# Redesigning a nanobody against threonylcarbamoyl-AMP synthase

The target was threonylcarbamoyl-AMP synthase from *Xylella fastidiosa*.

Target sequence: MATTLTLSEAVTALQQGGVIAYPTEAVWGLGCDPRQETAVHTLLNIKQRASGKGLILVTAELNTLQDWLDLDTLSPERLHEVQTSWPGPHTWVLPASTRAPHWITGHHNGLAVRISAHPLVSALCRAWNMALISTSANVAGQPPARRREDLDPSLLPHLAGIVDGPTGGLAQPTSIRDARSGHILRL

Starting nanobody, numbered sequentially rather than by an antibody scheme: EVQLVESGGGVVQPGGSLRLSCAASGFTFSEAVMYWYRQAAGIERELIASITDTGKTKYVDSVKGRFTISRDNSENTMYLQMNSLRAEDTGLYYCAALLEFDWGDELYWGQGTLVTVSS

Co-folded model of the target and the binder:
């Protein structure tokens, strides 16, 4: 039985390396502190997911990630395009600096980032004052949860808690584009 | 572009039958796990049936024995045969596919086909 968390309790859980569940634009997500390698490995083990595929970060402000990004390699026009898409259901793979953790980037040379317009995600990111891992709340091969009651019971013992609320109602997953090329990686 | 297009919905009397189809394109259908969801008015979509890439099926209790999910990989089409229909089966029926990507697997949806069970 997973505990329902207030935002302040969620921040404490994240600080302690816990994995939390929370609603996002389309489906429920799992998150943890991206700076804590052990927390990220715990999250990947819960999902039974290979570490090399990379993970999406959600944040309220891009400057929380400035040490992990190399935005100077983007043209001003491309950076403007990225920034004007946010807040929104759009993930961009941004140029990563050499300090970006390999447990986040995986085998990619970029960092996947979204500034979400979902009110609960935004509030959580602001309270946390850092980026969060954002990945679907499912074990590999199972459908992502759309409601809290859809969360697979096998996930629940491993969570520090749940920040409860409705998803954003998005019918399709968020888009993913490469910021350098503009290429659509997932529509 | 991933596309899932449902068809076969309509109005049917209780006890009747319908067969739904989901035509898929834009991905390797034979490797995907496929799902049927339904959404009754005023509630969120619920998973009702699934079929794996190897043909293994699962159903929720409310449809077991009445509904049959199947797939034809040569036609990139999934089916839902619905028998012994009841009023509570009324709703919008969605085809869904779980697709594997770097950064995470994602569930893609069709637009739905309406099934109305009424006398």
């Amino acid at each position: 039985m997973a505990t329902t968390l207030t935002l302040s309790e969620a921040v404490t859980a994240l600080q302690q390396g816990g994995v939390i569940a929370y609603p996002t634009e389309a489906v429920w997500g799992l998150g943890c502190d991206p700076r804590q390698e052990t927390a990220v490995h715990t999250l990947l083990n819960i999902k039974q997911r290979a570490s090399g595929k990379g993970l999406i970060l959600v944040t309220a402000e891009l400057n929380t990630l400035q040490d992990w990004l190399d935005l100077d390699t983007l043209s001003p026009e491309r950076l403007h395009e990225v920034q004007t898409s946010w807040p929104g259901p759009h993930t961009w793979v941004l140029p990563a600096s050499t300090r970006a953790p390999h447990w986040i980037t995986g085998h990619h040379n970029g960092l996947a980032v979204r500034i979400s317009a979902h009110p609960l995600v935004s509030a959580l990111c602001r309270a946390w004052n850092m980026a969060l891992i954002s990945t679907s709340a499912n074990v590999a091969g199972q459908p992502p949860a759309r409601r809290r009651e859809d969360l697979d019971p096998s996930l629940l013992p491993h969570l520090a808690g749940i920040v409860d609320g409705p998803t954003g109602g998005l019918a399709q997953p968020t888009s993913i584009r490469d910021a350098r090329s503009g290429h659509i990686l997932r529509l | 572009e991933v596309q899932l297009v449902e068809s076969g919905g309509g109005v049917v009397q209780p006890g009747g039958s319908l067969r739904l189809s989901c035509a898929a394109s834009g991905f390797t259908f034979s490797e995907a796990v496929m799902y049927w969801y339904r959404q009754a008015a005023g509630i969120e979509r619920e998973l009702i049936a699934s079929i794996t890439d190897t043909g293994k099926t699962k159903y929720v209790d409310s449809v077991k024995g009445r509904f049959t999910i199947s797939r034809d990989n040569s036609e990139n089409t999934m089916y839902l045969q619905m028998n012994s229909l009841r009023a509570e089966d009324t709703g919008l029926y969605y085809c869904a596919a779980l697709l594997e990507f770097d950064w995470g697997d994602e569930l893609y949806w069709g637009q739905g086909t309406l099934v109305t069970v009424s006398s």

All structures and binding outcomes here were predicted by a model, not measured.

## p.Tyr108Phe

The swap p.Tyr108Phe, in the nanobody's CDR3 loop, left predicted binding about the same. Tyr108 had rested against target Pro173, whereas phenylalanine, the same ring without the hydroxyl, found no lasting partner. Other contacts came and went, including a new salt bridge from binder Glu100 to target Arg49, and these may have balanced out. The starting design remained the baseline.

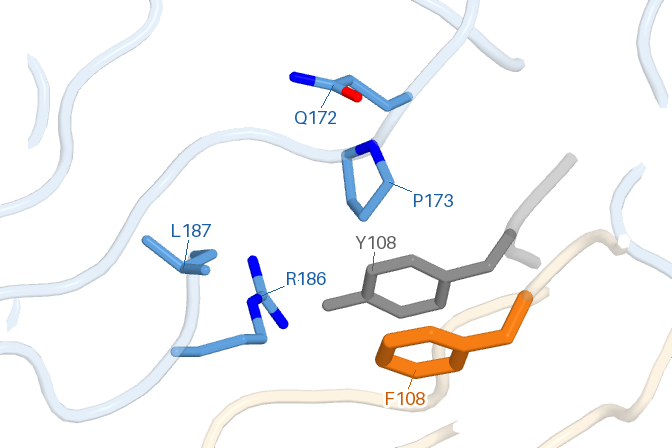
The p.Tyr108Phe swap, with the old side chain in gray, the new one in orange, and target Gln172, Pro173, Arg186 and Leu187 in blue. These views use one predicted model apiece and draw its polar contacts as dashes; only those that persist from model to model count as bonds in the text.

## p.Glu106Ile/p.Leu107Tyr

Together, the CDR3 swaps p.Glu106Ile/p.Leu107Tyr were predicted to strengthen binding slightly. Glu106 had touched target Pro173 and formed a salt bridge with target Arg186; isoleucine kept only packing against the arginine. Tyr107 lay on target Pro143 and Pro144, as leucine had, and its backbone hydrogen-bonded to target Gln172. The backbone of binder Gly104 also gained a hydrogen bond to Arg186. Neither swap could be credited alone, and both entered the baseline.

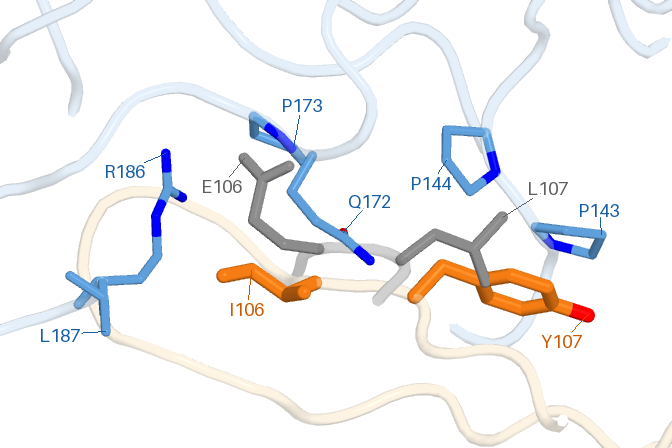
The p.Glu106Ile/p.Leu107Tyr swaps beside target Pro143, Pro144, Gln172, Pro173 and Arg186.

## p.Ile106Gly

Removing a side chain with p.Ile106Gly slightly strengthened predicted binding. Isoleucine had leaned on target Arg186, while glycine only grazed that residue and Pro173. Elsewhere in the binder, the Asp105 backbone gained a hydrogen bond to Arg186 and Tyr108 settled against Pro173, although Tyr107 lost its bond to target Gln172. Glycine's small size and flexibility may have helped the main chain fit around the arginine. This design became the baseline.

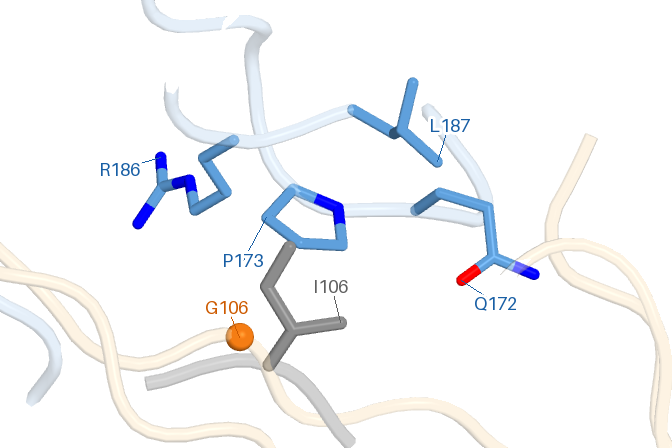
The p.Ile106Gly swap near target Gln172, Pro173, Arg186 and Leu187.

## p.Phe101Tyr

With p.Phe101Tyr in CDR3, predicted binding was essentially unchanged. Both rings lay against target Arg186, a common partner for aromatic side chains, and the added hydroxyl made no hydrogen bond to the target. Binder Tyr108 picked up target Leu187, while binder Arg45 came near the similarly charged target Arg146. The baseline kept Phe101.

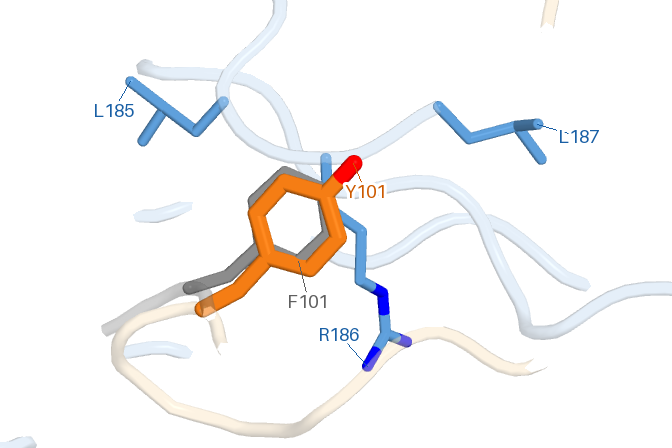
The p.Phe101Tyr swap alongside target Leu185, Arg186 and Leu187.

## p.Tyr107Phe

The CDR3 swap p.Tyr107Phe was predicted to strengthen binding. Phenylalanine covered target Pro143 and Pro144 just as tyrosine had, so the contacts alone did not explain the gain. Proline rings offer a nonpolar surface that suits aromatic residues, and one possibility is that tyrosine's hydroxyl had been partly shielded from water without gaining a partner. Phe107 was carried forward.

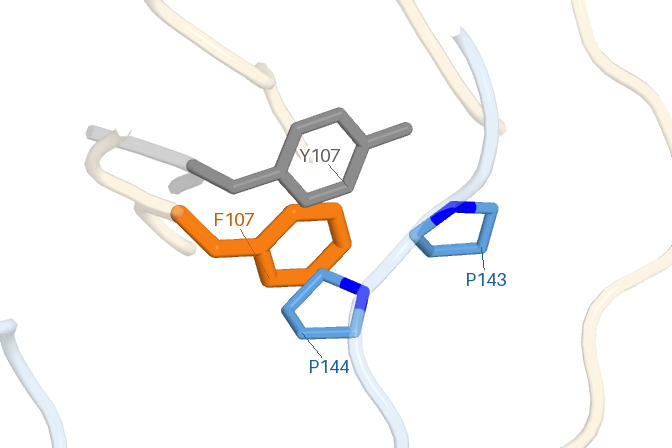
The p.Tyr107Phe swap with target Pro143 and Pro144.

## p.Leu98Thr

Near the start of CDR3, p.Leu98Thr made little difference to predicted binding. Leucine had contacted target Gly141, while the smaller, more polar threonine merely brushed target Pro144. Binder Phe107 lost target Pro143, but binder Glu44 gained a salt bridge to target Arg146, and binder Trp103 a main-chain hydrogen bond to target Gly54. Those gains may have offset the lost packing. Leu98 stayed in the baseline.

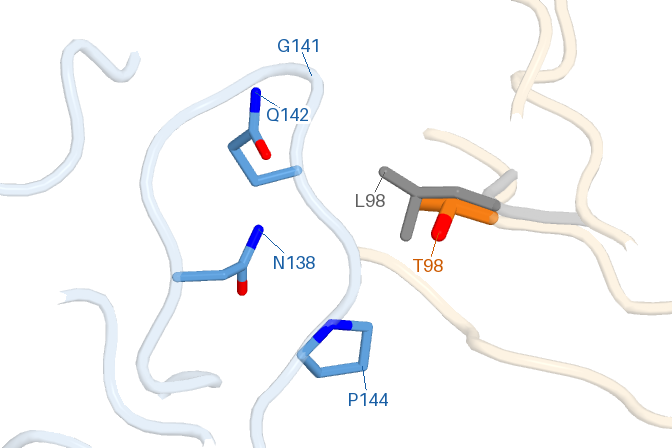
The p.Leu98Thr swap among target Asn138, Gly141, Gln142 and Pro144.

## p.Asp102Leu/p.Phe107Val

The CDR3 pair p.Asp102Leu/p.Phe107Val was predicted to weaken binding sharply. Asp102 had sat against target Lys53 and His108, hydrogen-bonding to the histidine, and Phe107 had covered target Pro143 and Pro144. The new design could not be placed reliably, leaving its contacts unknown. Leucine's side chain cannot hydrogen-bond and valine offers less surface than a ring, so either or both could have been responsible. Neither was kept.

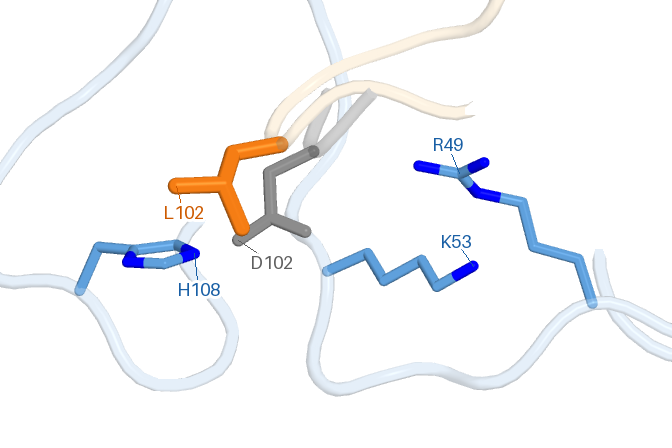
The p.Asp102Leu swap with target Arg49, Lys53 and His108.

## p.Asp102Pro

Predicted binding held roughly steady with p.Asp102Pro. Proline gave up the hydrogen bond to target His108 and made only glancing contact with that residue, Lys53 and Ile176. The salt bridge to target Lys53 passed from binder Glu100 to Asp105, and binder Trp103 exchanged target Leu55 and Leu185 for Gly110. Aspartate's hydrogen bond thus seemed dispensable when the loop could compensate. The baseline did not change.

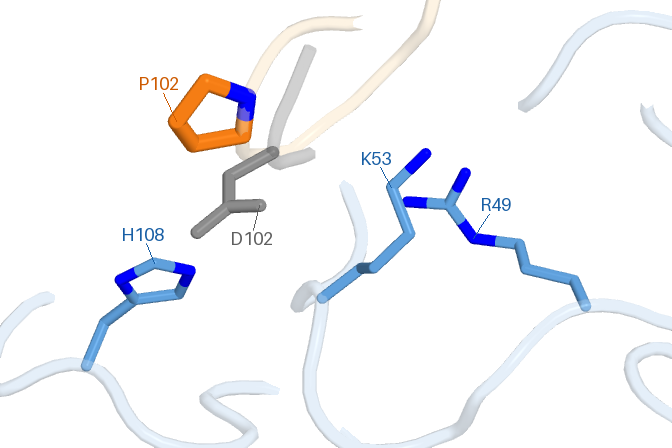
The p.Asp102Pro swap near target Arg49, Lys53 and His108.

## p.Phe101Glu

Introducing a negative charge through p.Phe101Glu weakened predicted binding. In place of ring packing on target Arg186, glutamate formed a salt bridge to it, along with a backbone hydrogen bond to target Arg49. However, binder Gly104 and Asp105 both lost their backbone bonds to Arg186. The new charge pair may have disrupted a more valuable arrangement around the same arginine. The swap was dropped.

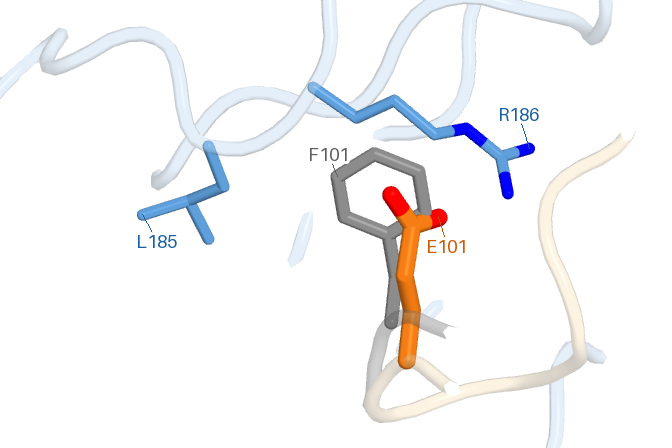
The p.Phe101Glu swap beside target Leu185 and Arg186.

## p.Tyr35Ile/p.Gly104Tyr

The design p.Tyr35Ile/p.Gly104Tyr, which altered CDR1 and CDR3, was predicted to weaken binding. Tyr35 had touched target Pro143 and hydrogen-bonded to the backbone of target Gly141; isoleucine simply rested on Gly141. At binder position 104, glycine's backbone bond to target Arg186 gave way to one with target Arg49, and the new ring met target Ile176 and Arg186.

The nanobody also shifted on the target, and its Glu100 lost the salt bridge to target Lys53. Added bulk at 104, lost anchoring at 35, or both may have moved it. Neither swap was retained.

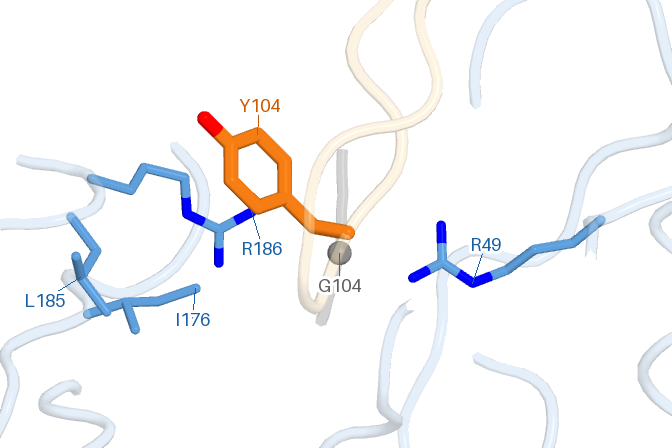
The p.Gly104Tyr swap among target Arg49, Ile176, Leu185 and Arg186.

## p.Glu100Asp/p.Trp103Glu

Combining p.Glu100Asp/p.Trp103Glu in CDR3 greatly weakened predicted binding. Glu100 had paired with target Lys53. Trp103 had made a main-chain hydrogen bond with that lysine while occupying a largely nonpolar pocket of target Gly54, Leu55, Ile56, Val93, His108, Ala112, Ile176 and Leu185.

No trustworthy bound structure emerged for the new design. A charge would plausibly suit that pocket poorly, but the paired swaps could not establish this. The baseline stood.

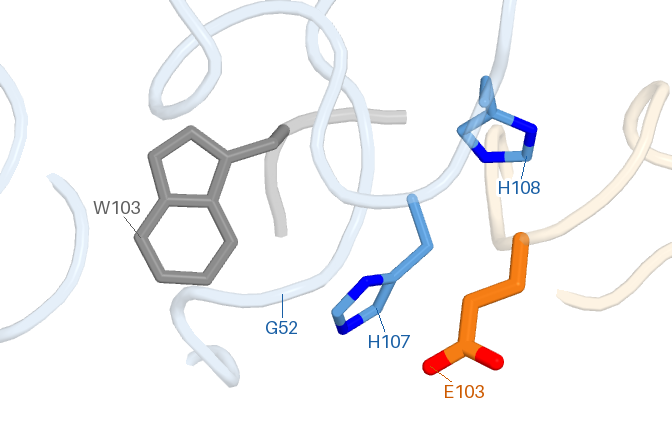
The p.Trp103Glu swap, with the old binder overlaid on the new pose, near target Gly52, His107 and His108.

## p.Glu100Asp

On its own, p.Glu100Asp was also predicted to weaken binding severely. Glutamate had reached target Lys53, but with aspartate the model found no convincing placement. Aspartate has the same charge and is one carbon shorter, which suggested a need for reach or a particular loop shape.

The salt bridge alone was an incomplete explanation, since p.Asp102Pro had lost it harmlessly as binder Asp105 took over. The swap was discarded, and it showed that the preceding loss need not have come from position 103.

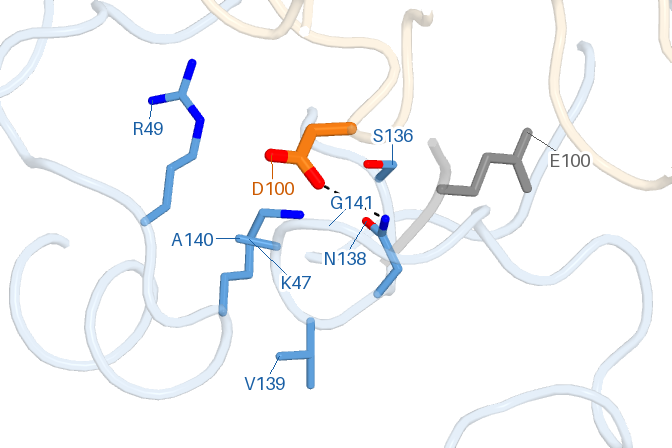
The p.Glu100Asp swap, with the old binder overlaid on the new pose, near target Lys47, Arg49, Ser136, Asn138 and Gly141.

## p.Trp103His

The smaller ring of p.Trp103His left predicted binding about where it was. Histidine preserved the main-chain bond to target Lys53 and contact with target Val93, His108 and Ala112, but let go of the rest of the pocket. Binder Phe101 gained contacts with target Arg49 and Leu185, and binder Trp109 with target Gln172, perhaps compensating. Tryptophan's full bulk appeared unnecessary, though it stayed in the baseline.

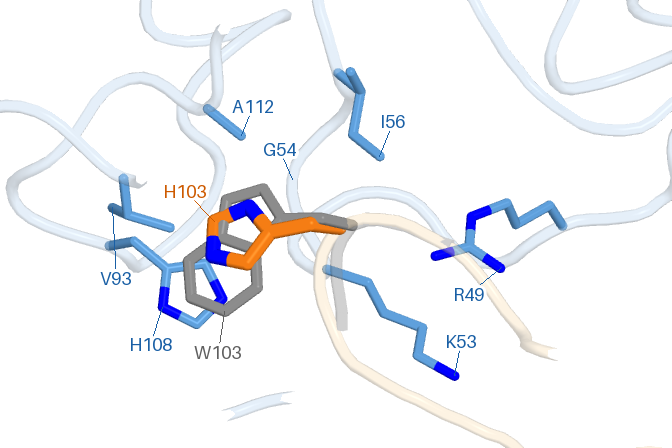
The p.Trp103His swap among target Lys53, Gly54, Ile56, Val93, His108 and Ala112.

## p.Phe101Trp

Enlarging a ring with p.Phe101Trp was predicted to weaken binding. Tryptophan kept phenylalanine's contact with target Arg186 and added target Leu185. In the binder's framework, Val2 reached target Leu187, while Trp109 parted from target Arg146. The larger ring may have seated the nanobody less well, but the contacts gave no clear cause. Phe101 was retained.

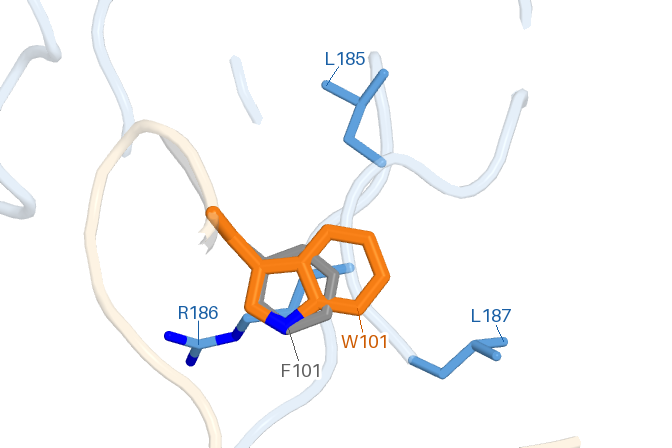
The p.Phe101Trp swap alongside target Leu185, Arg186 and Leu187.

## p.Phe101Tyr with Phe107 in place

Repeated on the baseline that now held Phe107, p.Phe101Tyr again had little effect on predicted binding. Tyrosine touched target Leu185 as well as Arg186, and the backbone of binder Trp109 bonded to target Gln172. Since tryptophan had also reached Leu185, extra contact there did not appear sufficient to help. The swap was not adopted.

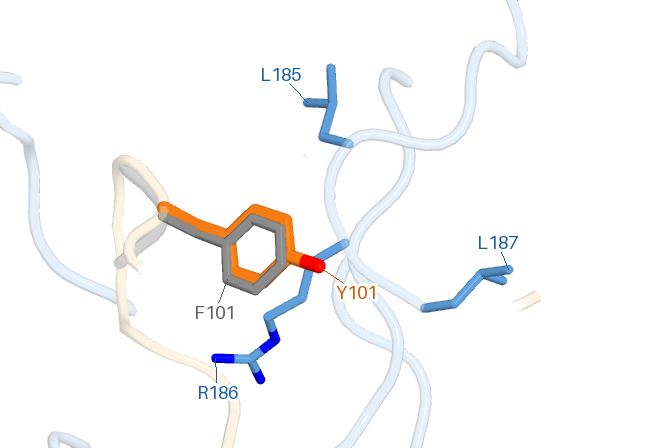
The p.Phe101Tyr swap near target Leu185, Arg186 and Leu187.

## p.Trp103Phe

For p.Trp103Phe, the model predicted slightly stronger binding. Phenylalanine held the main-chain bond to target Lys53 and all of tryptophan's pocket contacts except target Ile176. No new contact accounted for the gain. A compact, nonpolar ring may have fitted more comfortably than tryptophan while matching the pocket better than polar histidine. Phe103 joined the baseline.

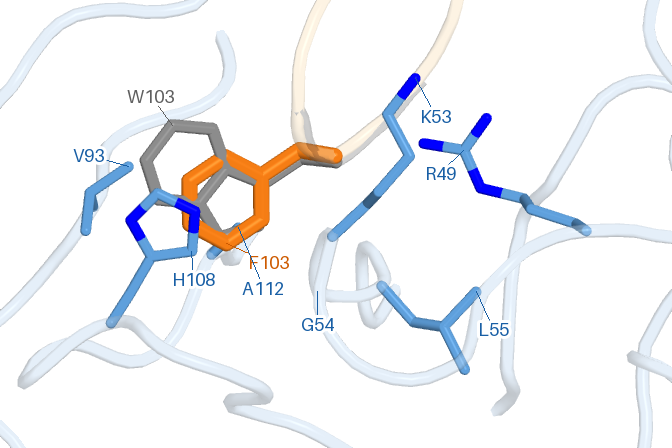
The p.Trp103Phe swap among target Lys53, Gly54, Leu55, Val93, His108 and Ala112.

## p.Gly104Asp/p.Gly106Ala

Replacing two CDR3 glycines through p.Gly104Asp/p.Gly106Ala produced no appreciable change in predicted binding. Asp104 kept the backbone bond to target Arg186 and added a salt bridge to it. It also touched target Ile56 and hydrogen-bonded to target Thr135 and the Ser136 backbone. Ala106 sat more firmly than glycine against target Pro173 and Arg186.

Meanwhile, binder Phe103 lost target Leu55 and Leu185. That loss, or the cost of stripping water from aspartate, may have cancelled the gains. Both glycines stayed.

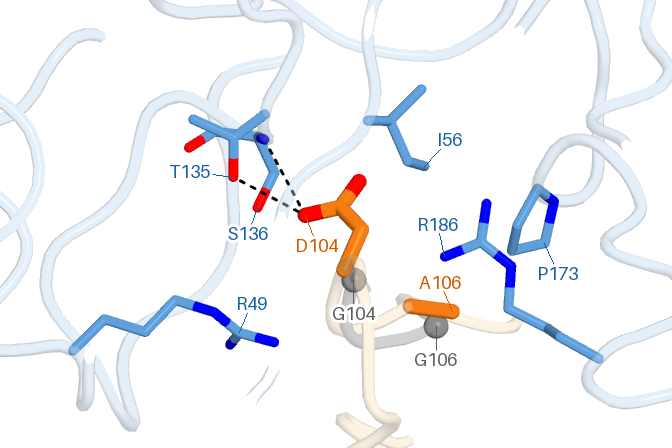
The p.Gly104Asp/p.Gly106Ala swaps with target Ile56, Thr135, Ser136, Pro173 and Arg186.

## The resulting design

The best design overall carried p.Trp103Phe/p.Glu106Gly/p.Leu107Phe relative to the start. Together these CDR3 swaps were predicted to strengthen binding greatly, although confidence in the modelled interface was only moderate.

Final sequence: EVQLVESGGGVVQPGGSLRLSCAASGFTFSEAVMYWYRQAAGIERELIASITDTGKTKYVDSVKGRFTISRDNSENTMYLQMNSLRAEDTGLYYCAALLEFDFGDGFYWGQGTLVTVSS

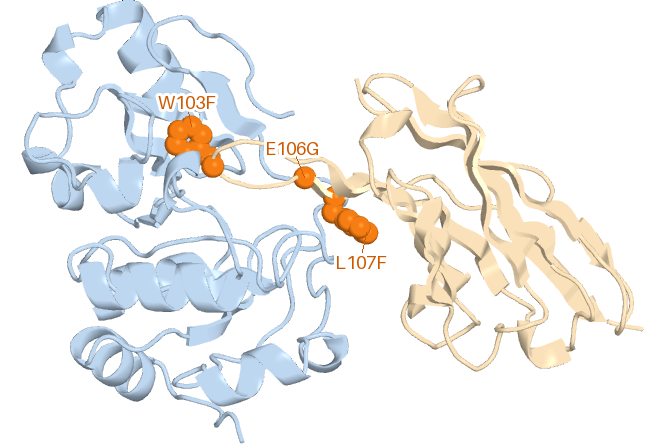
The whole final complex, with the target in pale blue, the binder in pale orange, and the side chains that differ from the start as orange spheres.

## What this target wanted from a binder

The predictions favored nonpolar aromatic rings at two binder positions: Phe103 in the pocket around target Val93, His108 and Ala112, and Phe107 on target Pro143 and Pro144. Between them, they favored a loop whose backbone at 104 and 105 could hydrogen-bond to target Arg186, with glycine slightly preferred to isoleucine at 106. Binder position 101 met the same arginine best with phenylalanine or tyrosine.

Glu100, facing target Lys53, was the binder residue to preserve, whereas threonine at 98 and proline at 102 were tolerated. Outside CDR3, binder Tyr35, Glu44 and Trp109 supported the interface along the target stretch from Gly141 to Arg147.

The predictions argued against shortening Glu100 to aspartate and against glutamate or tryptophan at 101. They also disfavored p.Asp102Leu/p.Phe107Val and p.Tyr35Ile/p.Gly104Tyr, though these were only tested as pairs. Overall, they favored well-fitted rings and backbone hydrogen bonds over added bulk or extra salt bridges.